The surface covered by this nanobody lay mostly on the β-strands of its target, a PKD domain-containing protein from Hymenobacter. Alanine, isoleucine and threonine side chains offered places to pack, among charged residues and short loops.

Target sequence: MRPPFLFRPAMLATGILLFAACSKKPEACFSVDKGSLSTKVNEEIQLNATCSNDADSYAWEYGDGAIEAGAIVKHKYVRAGTYTVKMTAKGDGKSDTASKEVVIQ

Starting nanobody: QVQLAESGGGLVQPGGSLRLSCSASGGISSLFIEGWYRQAPGKQRELVASILVDEGSTTNYADSVKGRFTISRDNVEKRVYLEMNNLKPEDTAVYYCNALDDDDIYWGQGTQVTVSS

Predicted starting complex, target first:
Amino acid sequence: MRPPFLFRPAMLATGILLFAACSKKPEACFSVDKGSLSTKVNEEIQLNATCSNDADSYAWEYGDGAIEAGAIVKHKYVRAGTYTVKMTAKGDGKSDTASKEVVIQ
Amino acid sequence: QVQLAESGGGLVQPGGSLRLSCSASGGISSLFIEGWYRQAPGKQRELVASILVDEGSTTNYADSVKGRFTISRDNVEKRVYLEMNNLKPEDTAVYYCNALDDDDIYWGQGTQVTVSS
Repeated sequence: MRPPFLFRPAMLATGILLFAACSKKPEACFSVDKGSLSTKVNEEIQLNATCSNDADSYAWEYGDGAIEAGAIVKHKYVRAGTYTVKMTAKGDGKSDTASKEVVIQ
Repeated sequence: QVQLAESGGGLVQPGGSLRLSCSASGGISSLFIEGWYRQAPGKQRELVASILVDEGSTTNYADSVKGRFTISRDNVEKRVYLEMNNLKPEDTAVYYCNALDDDDIYWGQGTQVTVSS
């Protein structure tokens, strides 16, 4: 029988360990569910942030002046150009951000 | 329910400075991001600056305003500010503050900034 891996049962265990566990930072992640990050004016895309970790809310800045909240969102660009889509994931008073370029012709 | 109100706009000469303020009435239960957007006649609304409401208070700026504008937030009074220095004619626009909570997006009615000699 393998000896159990003793996770430092050190006398430091009590309140300090609980404090560390409460400080987890979210990990932002999103993908394109429908459409493409290279597409045409007025074509709708669907973005999905549910691959994020330790997040309970999501905000989107589409780079064309539009913004939206939610884990799964839809957007269409009405002018050609290159935009940066930024998604911010929030959890436990902390945030993380992920970005992708969108090219609209 | 929640109302945002901008103040501090006006007419200023190139090279001048203005400070915009935004206040909220009503409660925003889970404030997330606050920011400033602007819209010039015939143009799309664009981000000017945003600030995350978290421990780091990370800011983001449009390239056209970096080094000249500063966003800041008073967490006690729930006010957000935009310090605008070295103003240029291309900064002329209606400036809108906004706030996002977990579920909703709020916009102010806008304040006019005009940079003209």

All structures and outcomes here were computed rather than measured, and real binding may differ. Residues are numbered sequentially along each chain, not by an antibody scheme.

In the starting model, the binder's Phe32 in CDR1 lay across target Ser57, Tyr58, Ala59, Thr88, Ala89 and Lys90. Binder Leu100 and Ile105 in CDR3 joined framework Tyr37 and Trp107 around target Ile67, while binder Asp102 formed a salt bridge with target Lys90. Each new design was compared with the working design, the best so far, which was initially this nanobody.

The first design carried I33L in CDR1, which was predicted to make little difference to binding. Ile33 had rested against target Thr88, whereas leucine reached target Glu61, and binder Leu100 picked up target Ala69. Moving the branch of a hydrophobic side chain seemed to trade contacts of similar worth, and isoleucine stayed.

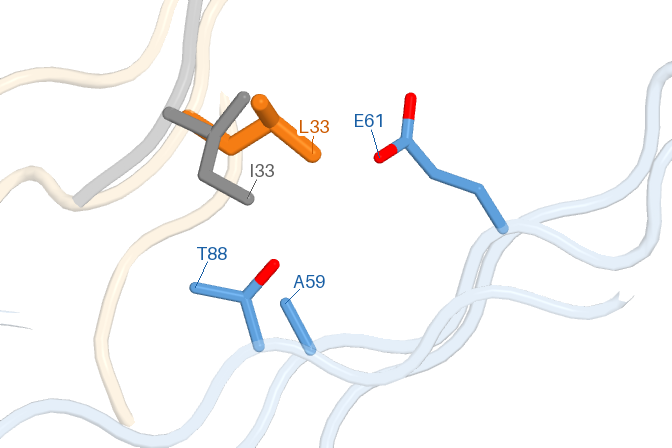
I33L beside target Ala59, Glu61 and Thr88, with the old side chain in gray, the new one in orange and the target's residues in blue. These views use one predicted model apiece and draw its polar contacts as dashes; the text counts only contacts that most of the models share.

The F32Y variant was predicted to engage the target far less strongly than the working design. It could not be placed reliably, so its contacts were unknown. Tyrosine adds only a hydroxyl, which suggested that the site between target Ala59 and Lys90 lacked either the room or a hydrogen-bond partner for it.

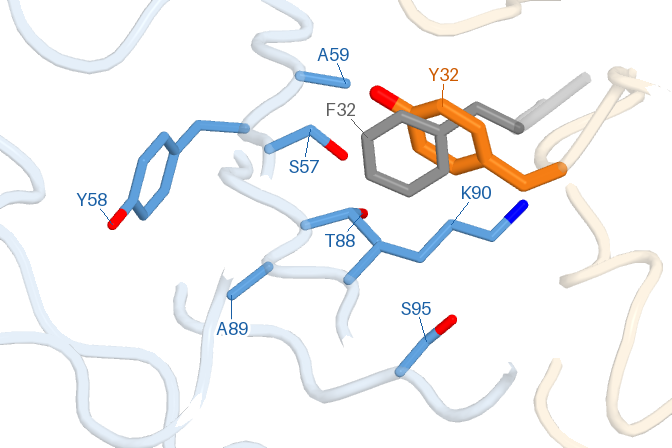
F32Y among target Ser57, Tyr58, Ala59, Thr88, Ala89 and Lys90.

With F32Q, D54F and D103E in place, the binder was expected to bind far worse, and no dependable complex emerged. The substitutions removed the Phe32 ring and the CDR2 aspartate that had hydrogen-bonded to target Ser95, and lengthened a peripheral CDR3 side chain. Losing the ring was a plausible cause, but its share could not be separated.

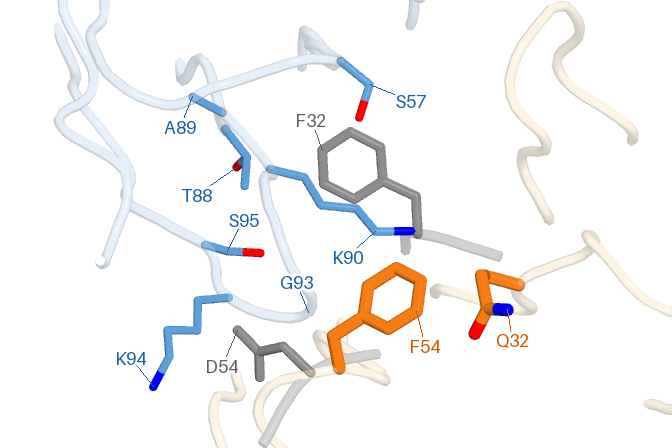
F32Q and D54F overlaid on the earlier pose, near target Ser57, Thr88, Lys90 and Ser95.

Next came L100Q, whose computed binding was far weaker than the working design's. Leu100 had lain against target Ala59 and Ile67, and the variant's position was uncertain. Glutamine is of comparable size, but its amide would probably have given up water without finding a partner on those nonpolar side chains.

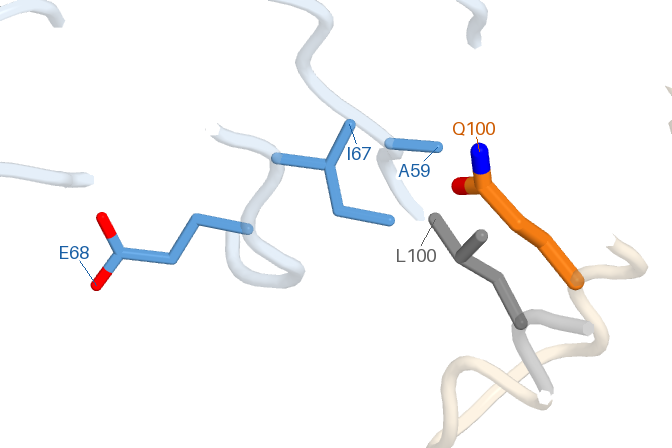
L100Q beside target Ala59, Ile67 and Glu68.

D103Y, placed in the working design, left predicted binding about where it was and was not kept. Aspartate and tyrosine alike only grazed target Ala69. A large ring generally needs a surface to lie on, and this edge of CDR3 apparently met too little of one.

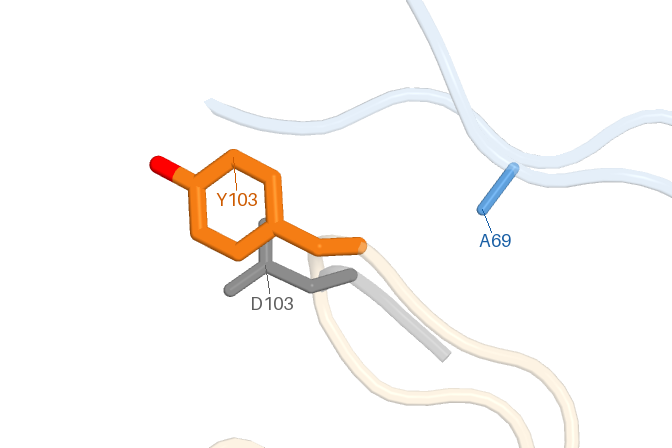
D103Y near target Ala69.

The combination F32K, I33L and L100D amounted to a large predicted loss, with no trustworthy placement on the target. I33L had been neutral alone, so suspicion fell on the other two substitutions. Both put a charge where a hydrophobic side chain had covered target Ala59, and burying an unpaired charge is costly.

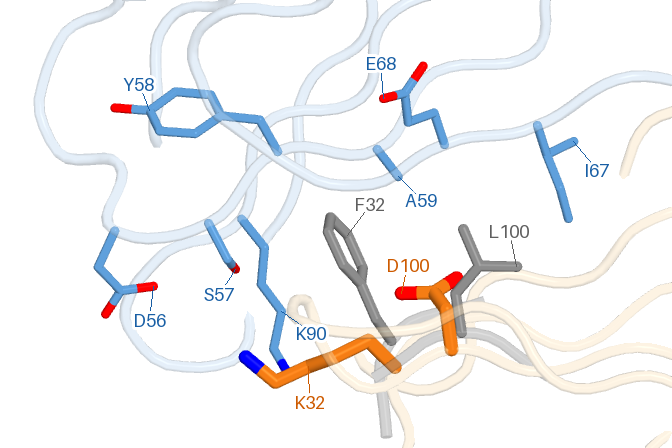
F32K and L100D overlaid on the earlier pose, near target Ser57, Ala59, Ile67 and Lys90.

The E55D variant engaged the target less strongly than the working design in the model. Glu55 in CDR2 had brushed target Gly93 and Lys94, while aspartate kept no consistent contact, and binder Gln44 also lost touch with target Arg79. The charge was unchanged, so the shorter reach may have mattered, though such light contacts explained the result only partly.

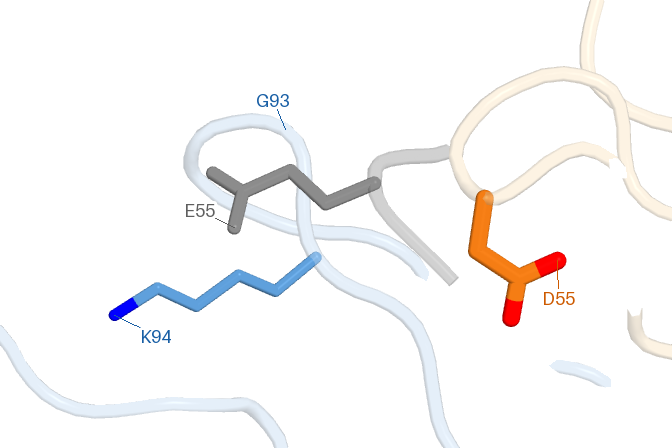
E55D near target Gly93 and Lys94.

With L52S in CDR2, the binder was expected to bind far worse. Leu52 had leaned on target Thr88, and the serine variant had no well-defined bound position. A small polar side chain probably could not supply the bulk that met the target or supported the binder's own loops.

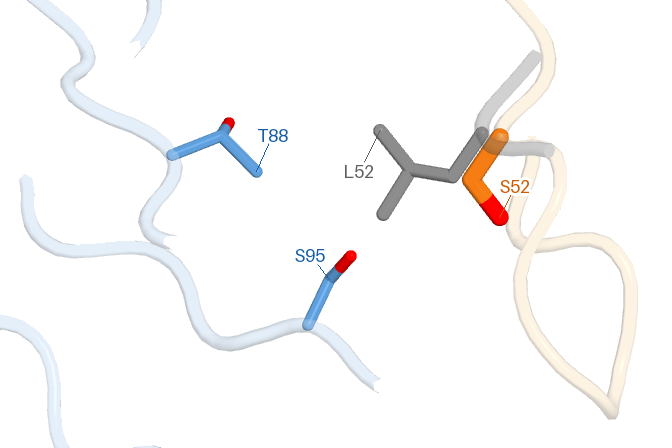
L52S overlaid on the earlier pose, near target Thr88 and Ser95.

The design with D103S was computed to bind about as strongly as the working design, which stayed unchanged. Serine skimmed target Ala69 just as aspartate and tyrosine had. Similar results from acidic, aromatic and small polar residues suggested that this side chain contributed little.

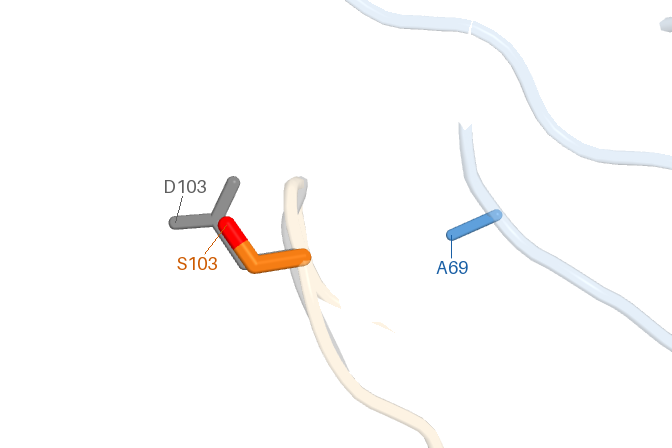
D103S near target Ala69.

S30I, D54Y and L100E together shifted predicted binding sharply downward and left the complex unresolved. Ser30 in CDR1 had only brushed target Lys90, while Asp54 had hydrogen-bonded to target Ser95. A glutamate facing target Ala59 and Ile67 fitted the earlier trouble with polar residues at binder position 100, although any of the three could have contributed.

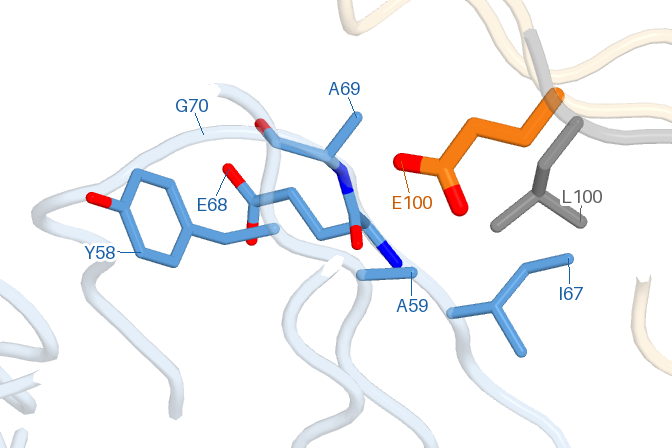
L100E overlaid on the earlier pose, near target Ala59, Ile67, Glu68 and Ala69.

The set E55D, N98R and I105S was a large loss for modelled binding and gave no reliable complex. E55D had already been unfavorable alone. In CDR3, Asn98 had lightly touched target Ile67, and Ile105 had covered target Ile67 and Glu68, so a bulky charge and a hydroxyl beside that isoleucine may have added to the cost.

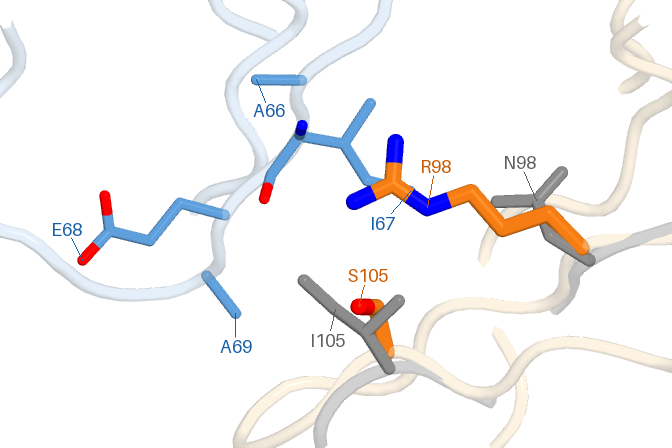
I105S and N98R overlaid on the earlier pose, near target Ala66, Ile67, Glu68 and Ala69.

The I105A variant was predicted to engage the target more strongly, and it became the working design. Alanine kept the contact with target Ile67 but gave up Glu68. Meanwhile binder Asn98 settled against target Ile67 and binder Leu100 reached target Glu68, although binder Leu52 loosened from target Thr88. Trimming one side chain seemed to let its CDR3 neighbors sit closer.

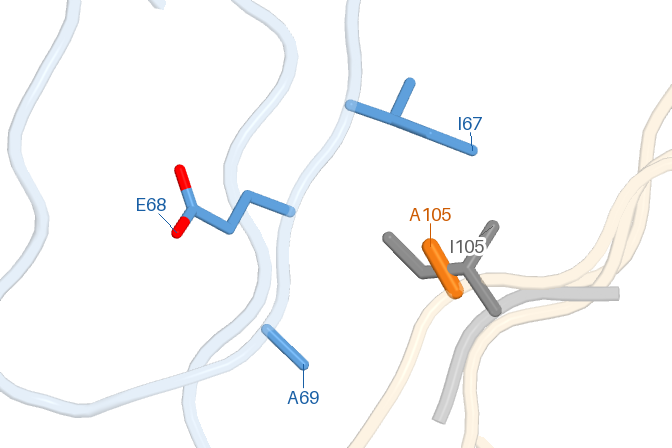
I105A beside target Ile67, Glu68 and Ala69.

With I33F, E55D and D103P added, the binder was expected to bind far worse and could not be positioned with confidence. In the working design, Ile33 met target Thr88, while Glu55 lay against target Lys94 and shared a backbone hydrogen bond with target Gly93. Crowding by the ring, the shorter acid and a proline constraint on CDR3 were all possible causes.

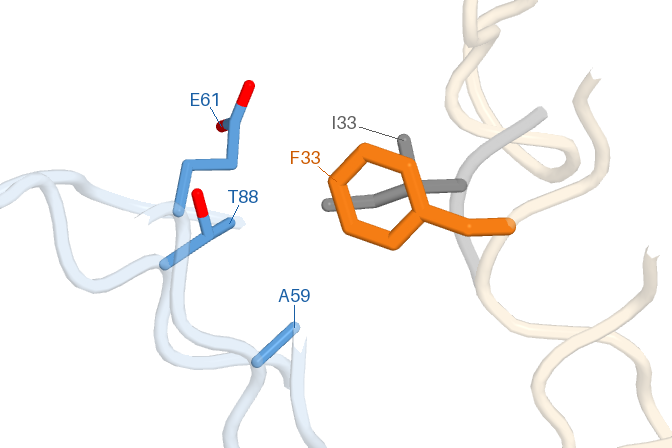
I33F beside target Ala59, Glu61 and Thr88.

Then came L100F, whose computed binding was far stronger, and it was carried forward with I105A. Leucine had contacted target Ala59, Ile67, Glu68 and Ala69, and the ring kept the first three while exchanging Ala69 for Glu61. Binder Tyr37 gained a hydrogen bond to target Glu61 and binder Ala105 reached target Glu68, though binder Phe32 eased off target Tyr58 and Thr88. A broader nonpolar side chain probably filled this patch better, consistent with the poor showing of polar ones.

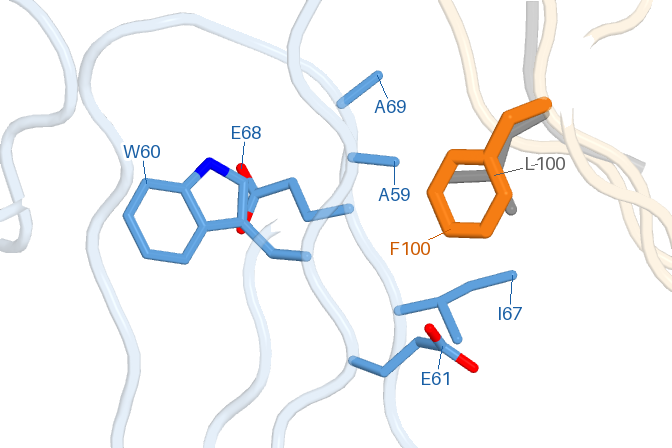
L100F among target Ala59, Trp60, Glu61, Ile67, Glu68 and Ala69.

I28T, I33L and L52I, placed in the working design, shifted predicted binding favorably, and all three were kept. Leu52 had by now only skimmed target Thr88 and Ser95, whereas isoleucine rested against Ser95. Leu33 touched target Thr88 more lightly than Ile33 had, and binder Phe32 regained that threonine. Position 28 in CDR1 made no lasting contact before or after. Local repacking was a reasonable explanation, but no single substitution could be credited.

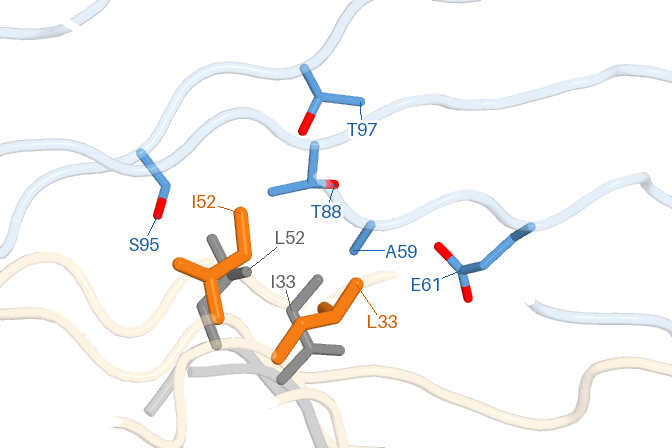
I33L and L52I near target Ala59, Glu61, Thr88, Ser95 and Thr97.

Taken together, F32L, F100L and D103Y were a large predicted loss. The binder moved to a different position, where none of the three new residues held a stable contact. It also lost the hydrogen bonds from Tyr37 to target Glu61 and from Arg45 to target Gly65, and the contact of Ile52 with target Ser95. Since D103Y had earlier been neutral, shrinking both rings was the likelier cause.

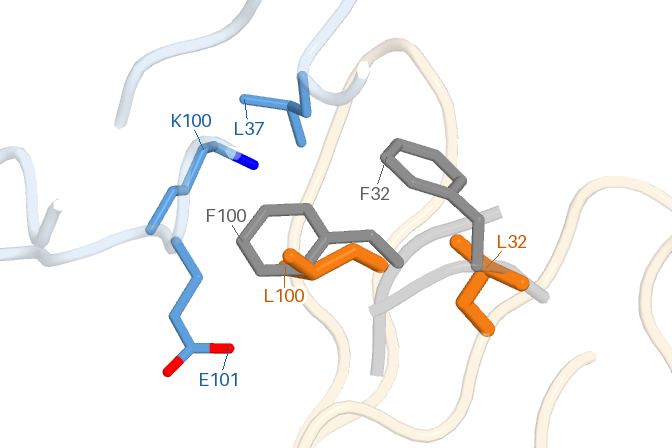
F100L and F32L with the old binder laid onto the new pose, near target Leu37, Lys100 and Glu101.

The variant with D54S, F100N and A105R was modelled to engage the target far less strongly, with no credible bound arrangement. Asp54 had only light contacts by this stage, but Phe100 and Ala105 both lay against target Ile67 and Glu68. Replacing the ring with an amide and the alanine with a long charged chain plausibly undid that close fit.

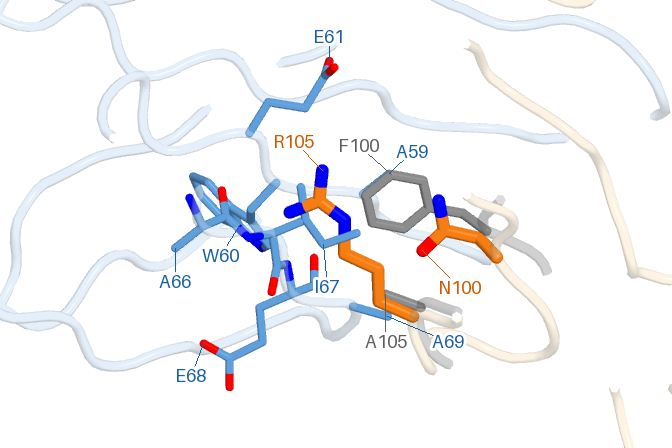
F100N and A105R overlaid on the earlier pose, near target Ala59, Glu61, Ile67 and Glu68.

With I52F, D54N and D102E in place, the binder was expected to bind far worse, and its placement was uncertain. Asp102 had hydrogen-bonded to target Ser57 and paired with target Lys90, close to the like charge of target Asp56. A longer acid may have upset that geometry, or the ring at binder position 52 may have crowded target Ser95, but no substitution was tested alone.

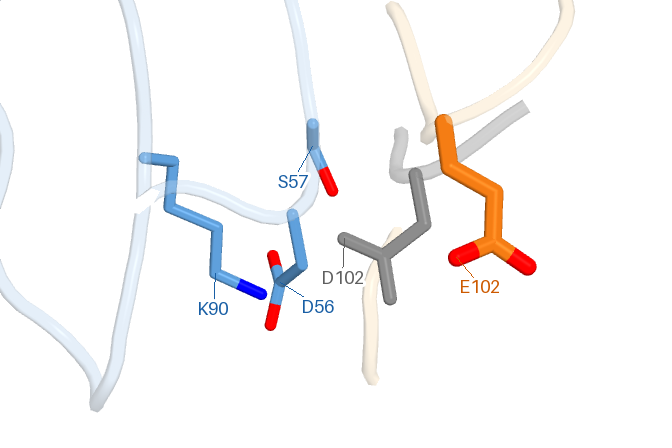
D102E overlaid on the earlier pose, near target Asp56, Ser57 and Lys90.

The best design overall carried I28T, I33L, L52I, L100F and I105A, and was predicted to bind far better than the starting nanobody, with a confidently modelled interface.

Final sequence: QVQLAESGGGLVQPGGSLRLSCSASGGTSSLFLEGWYRQAPGKQRELVASIIVDEGSTTNYADSVKGRFTISRDNVEKRVYLEMNNLKPEDTAVYYCNAFDDDDAYWGQGTQVTVSS

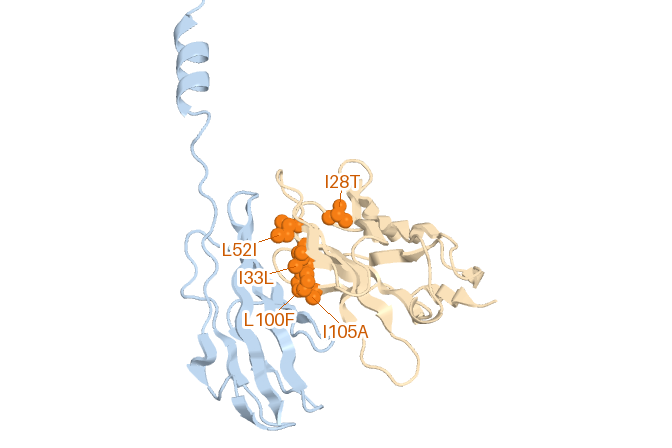
The whole final complex, with the target in pale blue, the binder in pale orange and the side chains that differ from the start as orange spheres.

For this target, the predictions favored a binder with two phenylalanines, Phe32 over target Ala59, Thr88 and Lys90, and Phe100 over target Ala59, Glu61, Ile67 and Glu68. They preferred a small alanine at binder position 105, surrounding target Ile67 together with the binder's Tyr37, Asn98 and Trp107, and an aliphatic side chain at position 52. The favored polar links ran from binder Tyr37 to target Glu61, from binder Arg45 to the backbone of target Gly65, and from binder Asp102 to target Ser57 and Lys90.

On the binder, position 103 tolerated serine or tyrosine, and position 33 accepted leucine. The predictions argued against adding a hydroxyl to Phe32, putting polar residues at position 100, reducing position 52 to serine or shortening Glu55. New charges at positions 32, 98, 100 and 105 also looked best avoided, although they appeared only alongside other substitutions.